Design review of a nanobody against a DUF1987 domain-containing protein

The starting design was a 113-residue nanobody, modelled against a largely helical surface of a DUF1987 domain-containing protein from the Bacteroidota/Chlorobiota group.

Target sequence: MSEDLKIDGTEDSPTIELNAERGEIVISGRSLPEDAFSFYAPVMNWISSYISSPKSESVFIFKLEYFNTASAKQIFKIVGMANDLSKTHKVSVKWYYDEGDRDMLSSGERFSKLTNLPFEYIQN

Starting nanobody: QVQLQESGGGLVQAGGSLRLSCAASGNPDDTEFIGWYRQAPGKEREFVAAITLDDLTNYADSVKGRFTISRDNAKNTVYLQMNSLKPEDTAVYYCASLLYDYWGQGTQVTVSS

Modelled complex:
């Protein structure tokens, strides 16, 4: 495990806050990067390293206002890594959505079907 | 973009079996996350089963032990084998890409007592 990773968001890319000491993986804002694979690559590398020596409890927090199709594939991979970690360690997912945003809530519910993890759905 | 076509629905007596097929098309580089849902008249759509490209599966409690989801990667097709059918299994069954929120048109399954 190396240092924490923070990426400041823009109008079209999310804020990333990855903290190894707290076992916290936070992705927030809008995810419309021009190249989703390239944007998320350092996030994927960080999570892979974290999982090799994780904390006893980890929390994955998604506070997304919107994400495009390319970002959905990256989020799917991150949820899969959370599920893999949960086989040996305590993991939870917190999925935020705005009041009335049925699409964002529904997205969390669909991704949860990849896992046996309890998603906590939190209304902003 | 994934395109989905269901087939295999029909009328069957309680205790019988049906196999539903979901022919999926899409980019072979994708890891597909395909699910089956069902909706009975007057009820909300409910989850039935899901499978990933790597054959990780998940089932609703109401169908565990009776239904089996599988895939044939050469045909890019997902199957739902439904055994020991009960009248409460009567519904329109939909397959969906859970990654991209794309749904098929549905196939009717009717289980008579």
């Amino acid at each position: 495990m190396s240092e924490d990773l923070k990426i400041d968001g823009t109008e079209d890319s999310p804020t990333i806050e990855l903290n190894a000491e707290r076992g916290e993986i936070v992705i927030s804002g809008r995810s419309l990067p021009e190249d989703a694979f390239s944007f998320y690559a350092p996030v994927m590398n960080w999570i892979s390293s974290y999982i090799s020596s994780p904390k006893s409890e980890s929390v994955f927090i998604f506070k997304l206002e919107y994400f495009n199709t390319a970002s959905a594939k990256q989020i799917f991979k991150i949820v899969g890594m959370a599920n893999d970690l949960s086989k040996t360690h305590k993991v939870s997912v917190k999925w935020y959505y705005d009041e009335g945003d049925r699409d964002m809530l529904s997205s969390g519910e669909r991704f949860s079907k990849l896992t046996n993890l309890p998603f906590e759905y939190i209304q902003n | 973009q994934v395109q989905l076509q269901e087939s295999g629905g029909g009328l069957v007596q309680a205790g019988g079996s049906l196999r539903l097929s979901c022919a999926a098309s899409g980019n072979p580089d994708d890891t597909e996350f395909i699910g089956w849902y069902r909706q009975a008249p007057g009820k909300e759509r409910e989850f039935v089963a899901a499978i990933t490209l790597d054959d990780l599966t998940n089932y609703a409690d109401s169908v565990k032990g009776r239904f089996t989801i599988s895939r044939d990667n050469a045909k890019n097709t997902v199957y739902l084998q439904m055994n020991s059918l009960k009248p409460e299994d009567t519904a329109v069954y939909y397959c969906a890409s859970l990654l991209y929120d794309y749904w098929g048109q549905g196939t009717q399954v009717t289980v008579s007592s």

All structures and effects on binding described here were computed, and none was measured in a laboratory. Residues are numbered sequentially along each chain, without an antibody numbering scheme.

In the starting model, the nanobody's F33, in CDR1, rested against target F76, K113 and L114. Framework residue F47 met target K113, whose backbone formed a hydrogen bond with N58 of CDR2, while L56 in the same loop lay on target L114. In CDR3, L98 contacted target R110 and K113 and made a backbone hydrogen bond to R110. Beside it, L99 sat among target A72, F76 and F111, Y100 leaned on target T69, and D101 formed a salt bridge with target R110. Each mutant was made from the best nanobody so far, called the parent, and compared with it.

1. Relative to the parent, T31D made the predicted interaction with the target much stronger. This CDR1 threonine had no consistent contact, whereas the aspartate lay against target K73 and formed a salt bridge with it. The nanobody also shifted: its L53 gained contact with target F76 and a backbone-to-backbone hydrogen bond with target L114, its D54 hydrogen-bonded to target N83, and its L99 left target A72. Both the charge pair and the closer engagement of CDR2 probably contributed. T31D was carried forward.

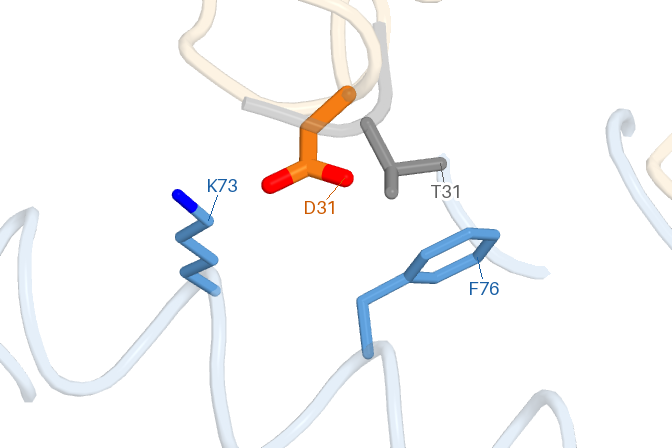
T31D beside target K73 and F76, with the old side chain in gray, the new one in orange and target residues in blue. Dashes in these pictures mark polar contacts in a single prediction; the text follows the consensus of the predictions, so the two can differ.

2. L99E was worth a look, because it severely impaired predicted binding. The CDR3 leucine had nestled against target F76 and F111, but the glutamate only grazed target R110, and the nanobody adopted a different pose. Burying a carboxylate beside two phenyl rings is costly, which may explain the rearrangement. The parent kept its leucine.

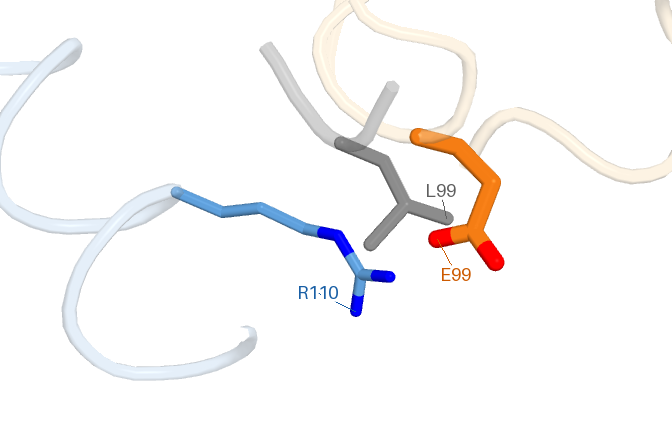
L99E and target R110, with the parent superimposed on the mutant's pose.

3. L98D with Y100F: a far worse binder, by prediction. In the parent's CDR3, L98 had touched target R110, K113 and L114, and Y100 had touched target T69. The mutant could not be placed reliably, so its contacts were unknown. One mutation put a charge where a nonpolar side chain had been and the other removed a hydroxyl; either could have been responsible, and neither was kept.

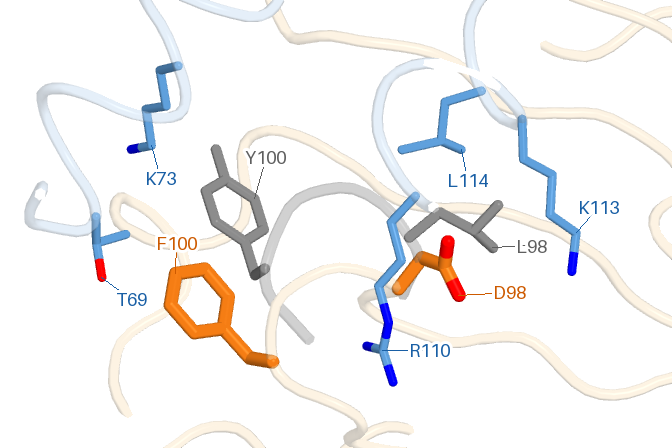
L98D and Y100F with target T69, K73, R110, K113 and L114.

4. Introducing I51L and D54G into CDR2 gave a steep decline in modelled binding. Residue 51 only brushed target L114, before and after. D54 had made a hydrogen bond to target N83 and a salt bridge with target K87, despite lying near the like charge of target D84. Glycine kept none of this, and the nanobody's D31 also lost its hold on target K73. The missing polar contacts offered a plausible cause, although the two mutations were not separated. Both were dropped.

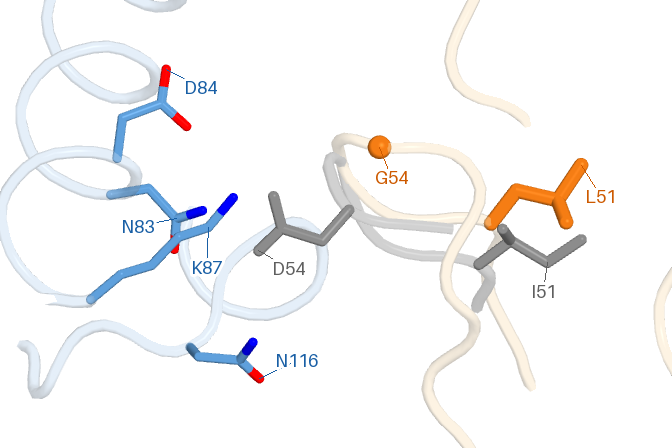
D54G and I51L with target N83, D84, K87 and N116.

5. Compared with the parent, T52S and L53G together made the computed interaction much weaker. In CDR2, T52 had rested on target L114, while L53 had contacted target F76 and bonded to the L114 backbone. In the shifted pose, serine met F76, glycine had no stable partner, and the nanobody's D54 lost target N83 and K87. Smaller side chains and a more flexible backbone may have unsettled the loop. The parent was retained.

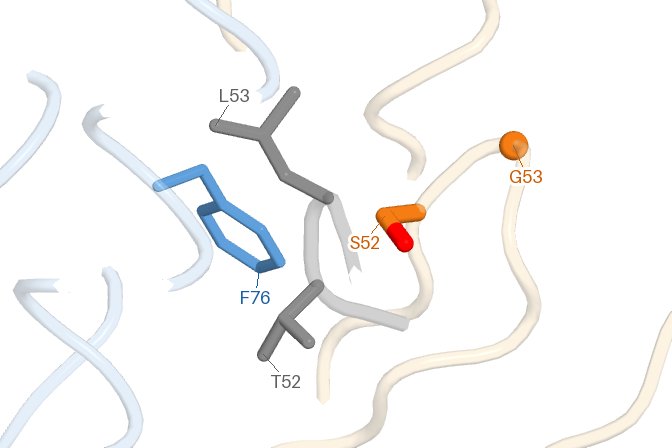
L53G and T52S near target F76, with the parent superimposed on the mutant's pose.

6. L53F with D101S merited a look, because the pair greatly impaired predicted binding. The first mutation put a bulkier ring where CDR2 met target F76, and the second removed the CDR3 charge that had paired with target R110. No dependable arrangement of the complex emerged, so the contacts could not show which change mattered. Neither went forward.

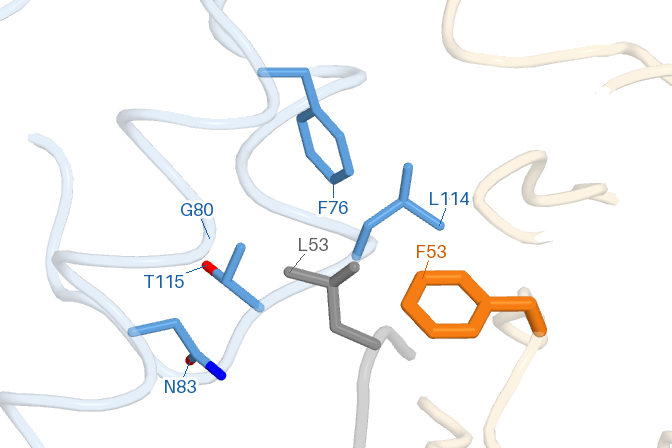
L53F with target F76, G80, N83, L114 and T115, the mutant overlaid on the parent's pose.

7. L99M: a much poorer predicted binder. Leucine had fitted against target F76 and F111, and with methionine the nanobody's position became uncertain. Methionine is also nonpolar, but longer, unbranched and more flexible. Together with the glutamate result, this suggested that the site depended on the shape of leucine as well as its hydrophobicity. L99 stayed.

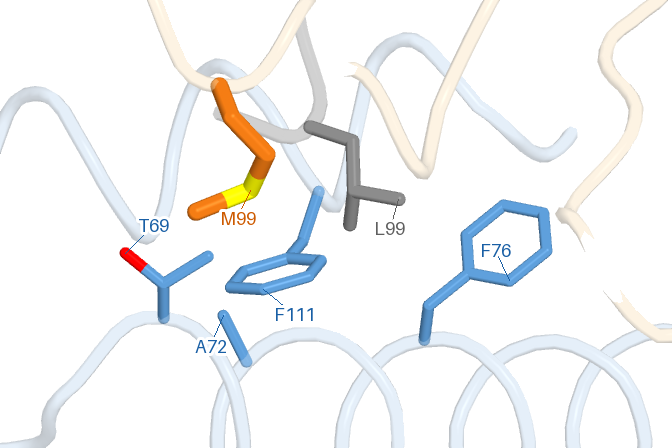
L99M with target T69, A72, F76 and F111.

8. Introducing F33W and L98V brought a large decline in expected binding. In the parent, F33 had spanned target F76 and L114, and L98 had lain along target R110, K113 and L114. The mutant had no trustworthy placement. Tryptophan might have crowded the interface, or the shorter, beta-branched valine might have fitted poorly, but these possibilities could not be told apart. Both mutations were set aside.

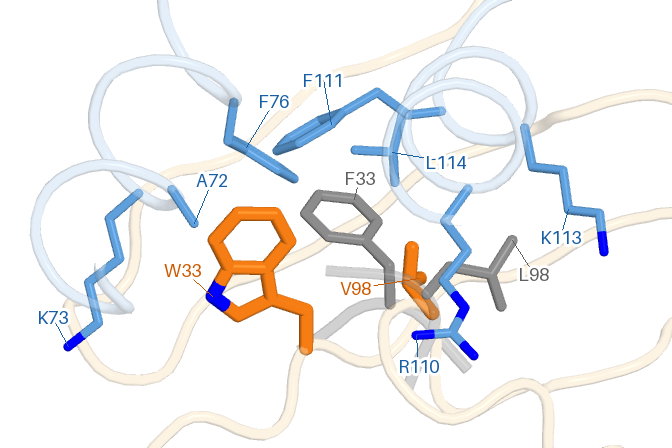
L98V and F33W with target residues including F76, R110, K113 and L114.

9. Relative to the parent, Y100E made the modelled interaction far weaker. The CDR3 tyrosine had leaned on target T69, and the glutamate mutant could not be positioned with confidence. Although target K73 was nearby, the added negative charge apparently did not make up for the loss of a broad aromatic surface. The tyrosine was kept.

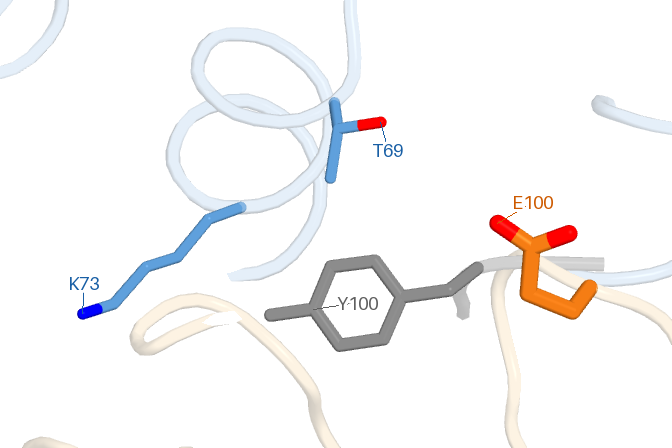
Y100E with target T69 and K73.

10. D54E with L98D deserved attention, because it sharply impaired computed binding. D54E lengthened the acidic side chain beside target N83, D84 and K87, while L98D put a carboxylate where leucine had met target R110, K113 and L114. The resulting complex was too uncertain to interpret. Both mutants containing L98D had now fared badly, which cast suspicion on a charge there, though each carried a second mutation. The parent was unchanged.

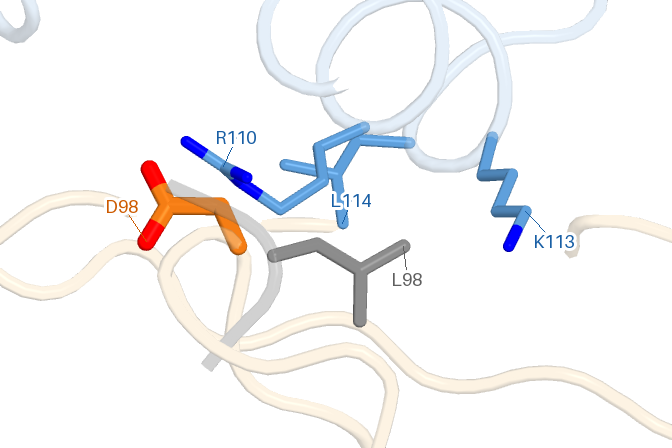
L98D with target R110, K113 and L114.

11. E32D: a better binder in the prediction. Neither glutamate nor aspartate at this CDR1 position made a lasting contact with the target, and the nanobody's D54 lost its hydrogen bond to target N83. The contacts therefore did not explain the gain, although a shorter side chain might have altered how the loop settled. E32D joined T31D in the parent.

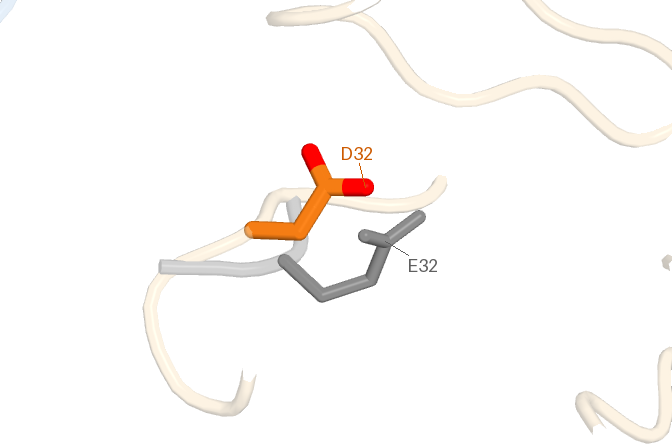
E32D, with no target residue near enough to be drawn.

12. Introducing F33G produced a large drop in predicted binding. The CDR1 ring had contacted target F76 and L114, whereas glycine scarcely reached L114. The nanobody's L53 also lost target F76 and N83, along with its backbone bond to L114. New contacts from the nanobody's D29, L56 and N58, to target K73, T115 and K113 respectively, did not compensate. The ring seemed both to cover the hydrophobic patch and to help seat CDR2, and it was retained.

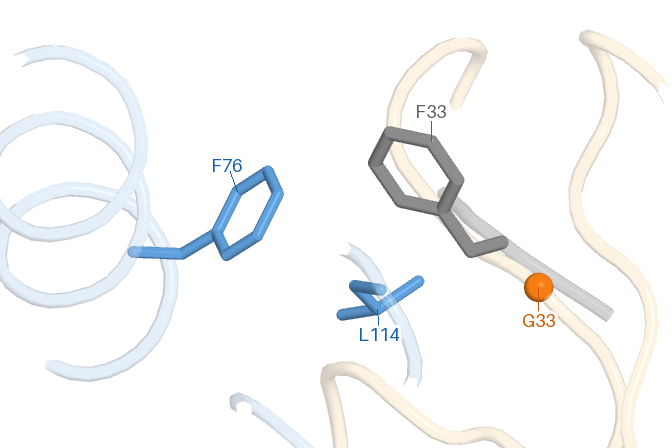
F33G with target F76 and L114.

13. Against the parent, D29S with L53S made the predicted interaction much weaker. D29 in CDR1 had formed a salt bridge with target K73, and L53 had contacted target F76 and N83 while bonding to the L114 backbone. The mutant sat differently, with S29 lacking a regular partner and S53 just skimming K73. The lost charge pair, the lost nonpolar contact or both could have caused this. Neither mutation was kept.

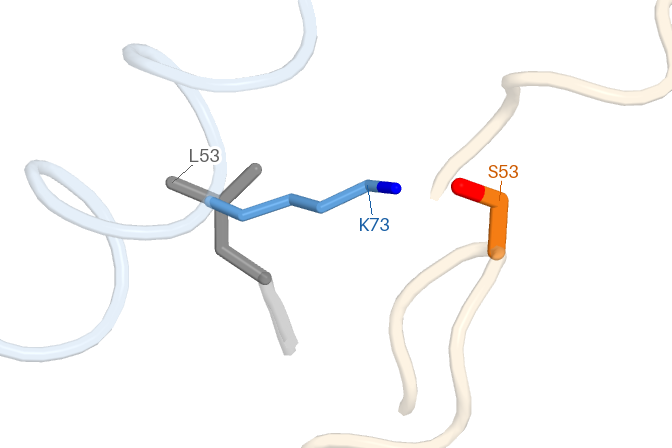
L53S and target K73, with the parent superimposed on the mutant's pose.

14. Y100T was worth examining, because it badly impaired modelled binding. In this parent the tyrosine lay across target T69, A72 and K73, while threonine made only marginal contact with T69. The pose shifted, and although the nanobody's N58 gained contact with target K113, its L53 lost target F76, N83 and the backbone bond to L114. As with glutamate, losing the large ring appeared to disturb the seating of the whole nanobody. Y100 remained.

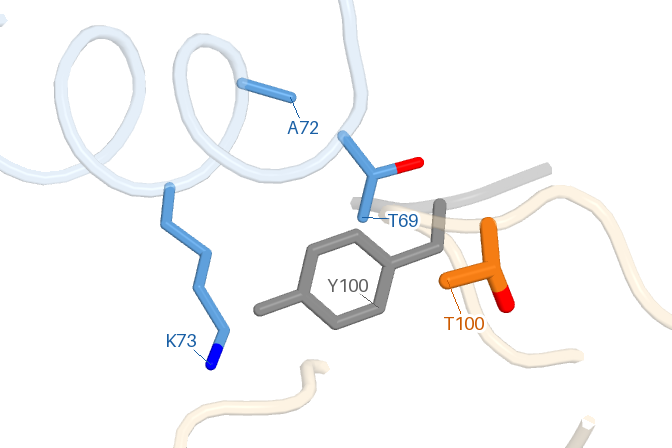
Y100T with target T69, A72 and K73.

15. T52S, this time alone: a far worse binder by computation. Threonine and serine both contacted target L114, so the contacts did not account for so large an effect. The threonine methyl group may have tightened the fit or steadied CDR2. The result also suggested that the earlier loss with T52S and L53G could not be assigned to glycine alone. The parent kept T52.

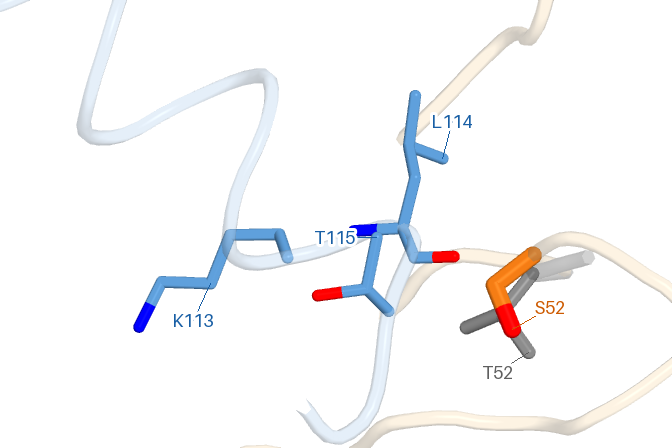
T52S with target K113, L114 and T115.

16. Introducing I51M and D101G yielded an improvement in predicted binding. Methionine in CDR2, like isoleucine, hardly reached target L114. Glycine in CDR3 gave up the salt bridge with target R110 and retained only a faint contact, while the nanobody's L99 lost target F111. These losses did not explain the gain. Altered internal packing or greater loop freedom might have helped, but neither mutation was tested alone. Both were carried forward.

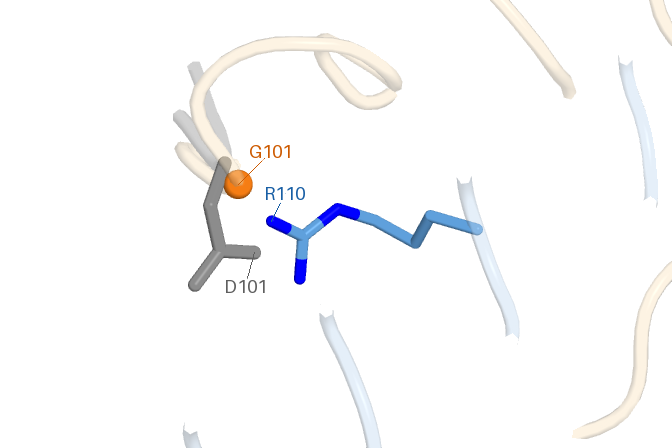
D101G with target R110.

17. Relative to the parent, L98N made the predicted interaction neither appreciably stronger nor weaker. Asparagine preserved the contacts with target R110 and L114, as well as the backbone hydrogen bond to R110. That bond needs no particular side chain, and a neutral residue of roughly the size of leucine seemed sufficient here. With no clear gain, the parent kept L98.

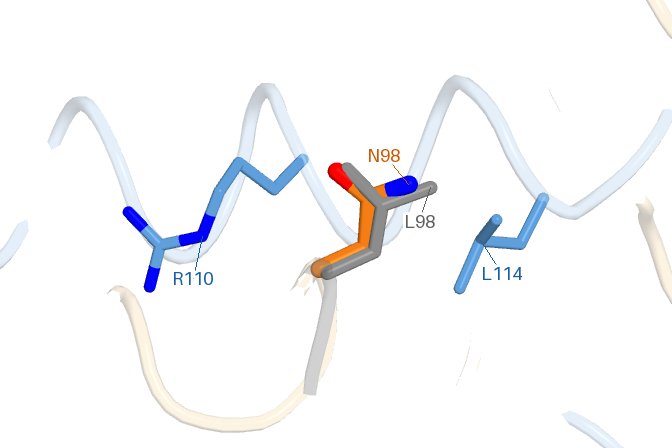
L98N with target R110 and L114.

18. F33N was worth a look, because it impaired expected binding. Asparagine held on to target L114 but lost target F76. Elsewhere, the nanobody's L99 regained target F111 and its L53 lost target N83. The penalty was milder than that of glycine on an earlier parent, consistent with a medium-sized side chain replacing part of the ring's contact. The mutation was not adopted.

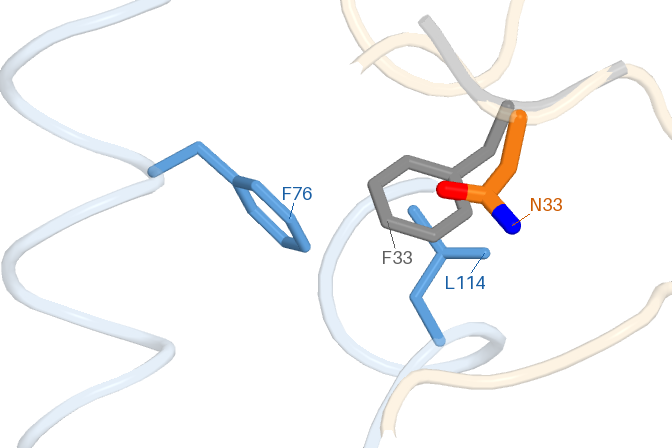
F33N with target F76 and L114.

The best design overall was mutant 16, carrying T31D, E32D, I51M and D101G. It was predicted to bind far better than the starting nanobody, and its interface was modelled with confidence.

Final nanobody: QVQLQESGGGLVQAGGSLRLSCAASGNPDDDDFIGWYRQAPGKEREFVAAMTLDDLTNYADSVKGRFTISRDNAKNTVYLQMNSLKPEDTAVYYCASLLYGYWGQGTQVTVSS

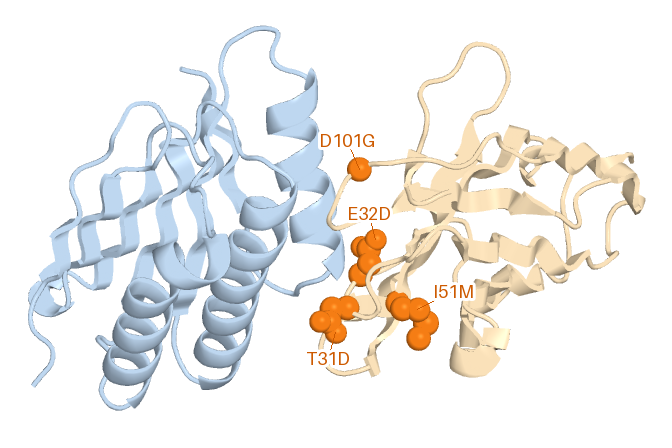
The final complex, with the target in pale blue, the nanobody in pale orange and the side chains that differ from the start as orange spheres.

The predictions favored a binder that covered the target's F76 and L114 with closely fitted, largely nonpolar side chains: phenylalanine at nanobody position 33, threonine at 52, and leucine at 53 and 99. L53 also supplied a backbone hydrogen bond to target L114, although it was only ever mutated alongside another residue. Tyrosine was favored at position 100, over target T69 and A72. At 98, leucine and asparagine served about equally, both keeping the backbone bond to target R110. The nanobody's F47 and N58 engaged target K113 but were never varied.

Around this core, the predictions favored acidic residues facing the target's lysines. Aspartate at 31, paired with target K73, had the clearest support. The nanobody's D29 also paired with K73, and its D54 with target K87, but the evidence for both came from double mutants. Aspartate at 32, and methionine at 51 together with glycine at 101, were preferred for reasons the contacts did not reveal, and in that combination the salt bridge to target R110 was dispensable.

The changes to avoid, on these predictions, were shrinking the aromatic residues at 33 or 100, placing an acidic residue at 99, 100 or possibly 98, and assuming that a similar side chain would fit the core. Even T52S and L99M carried large computed penalties.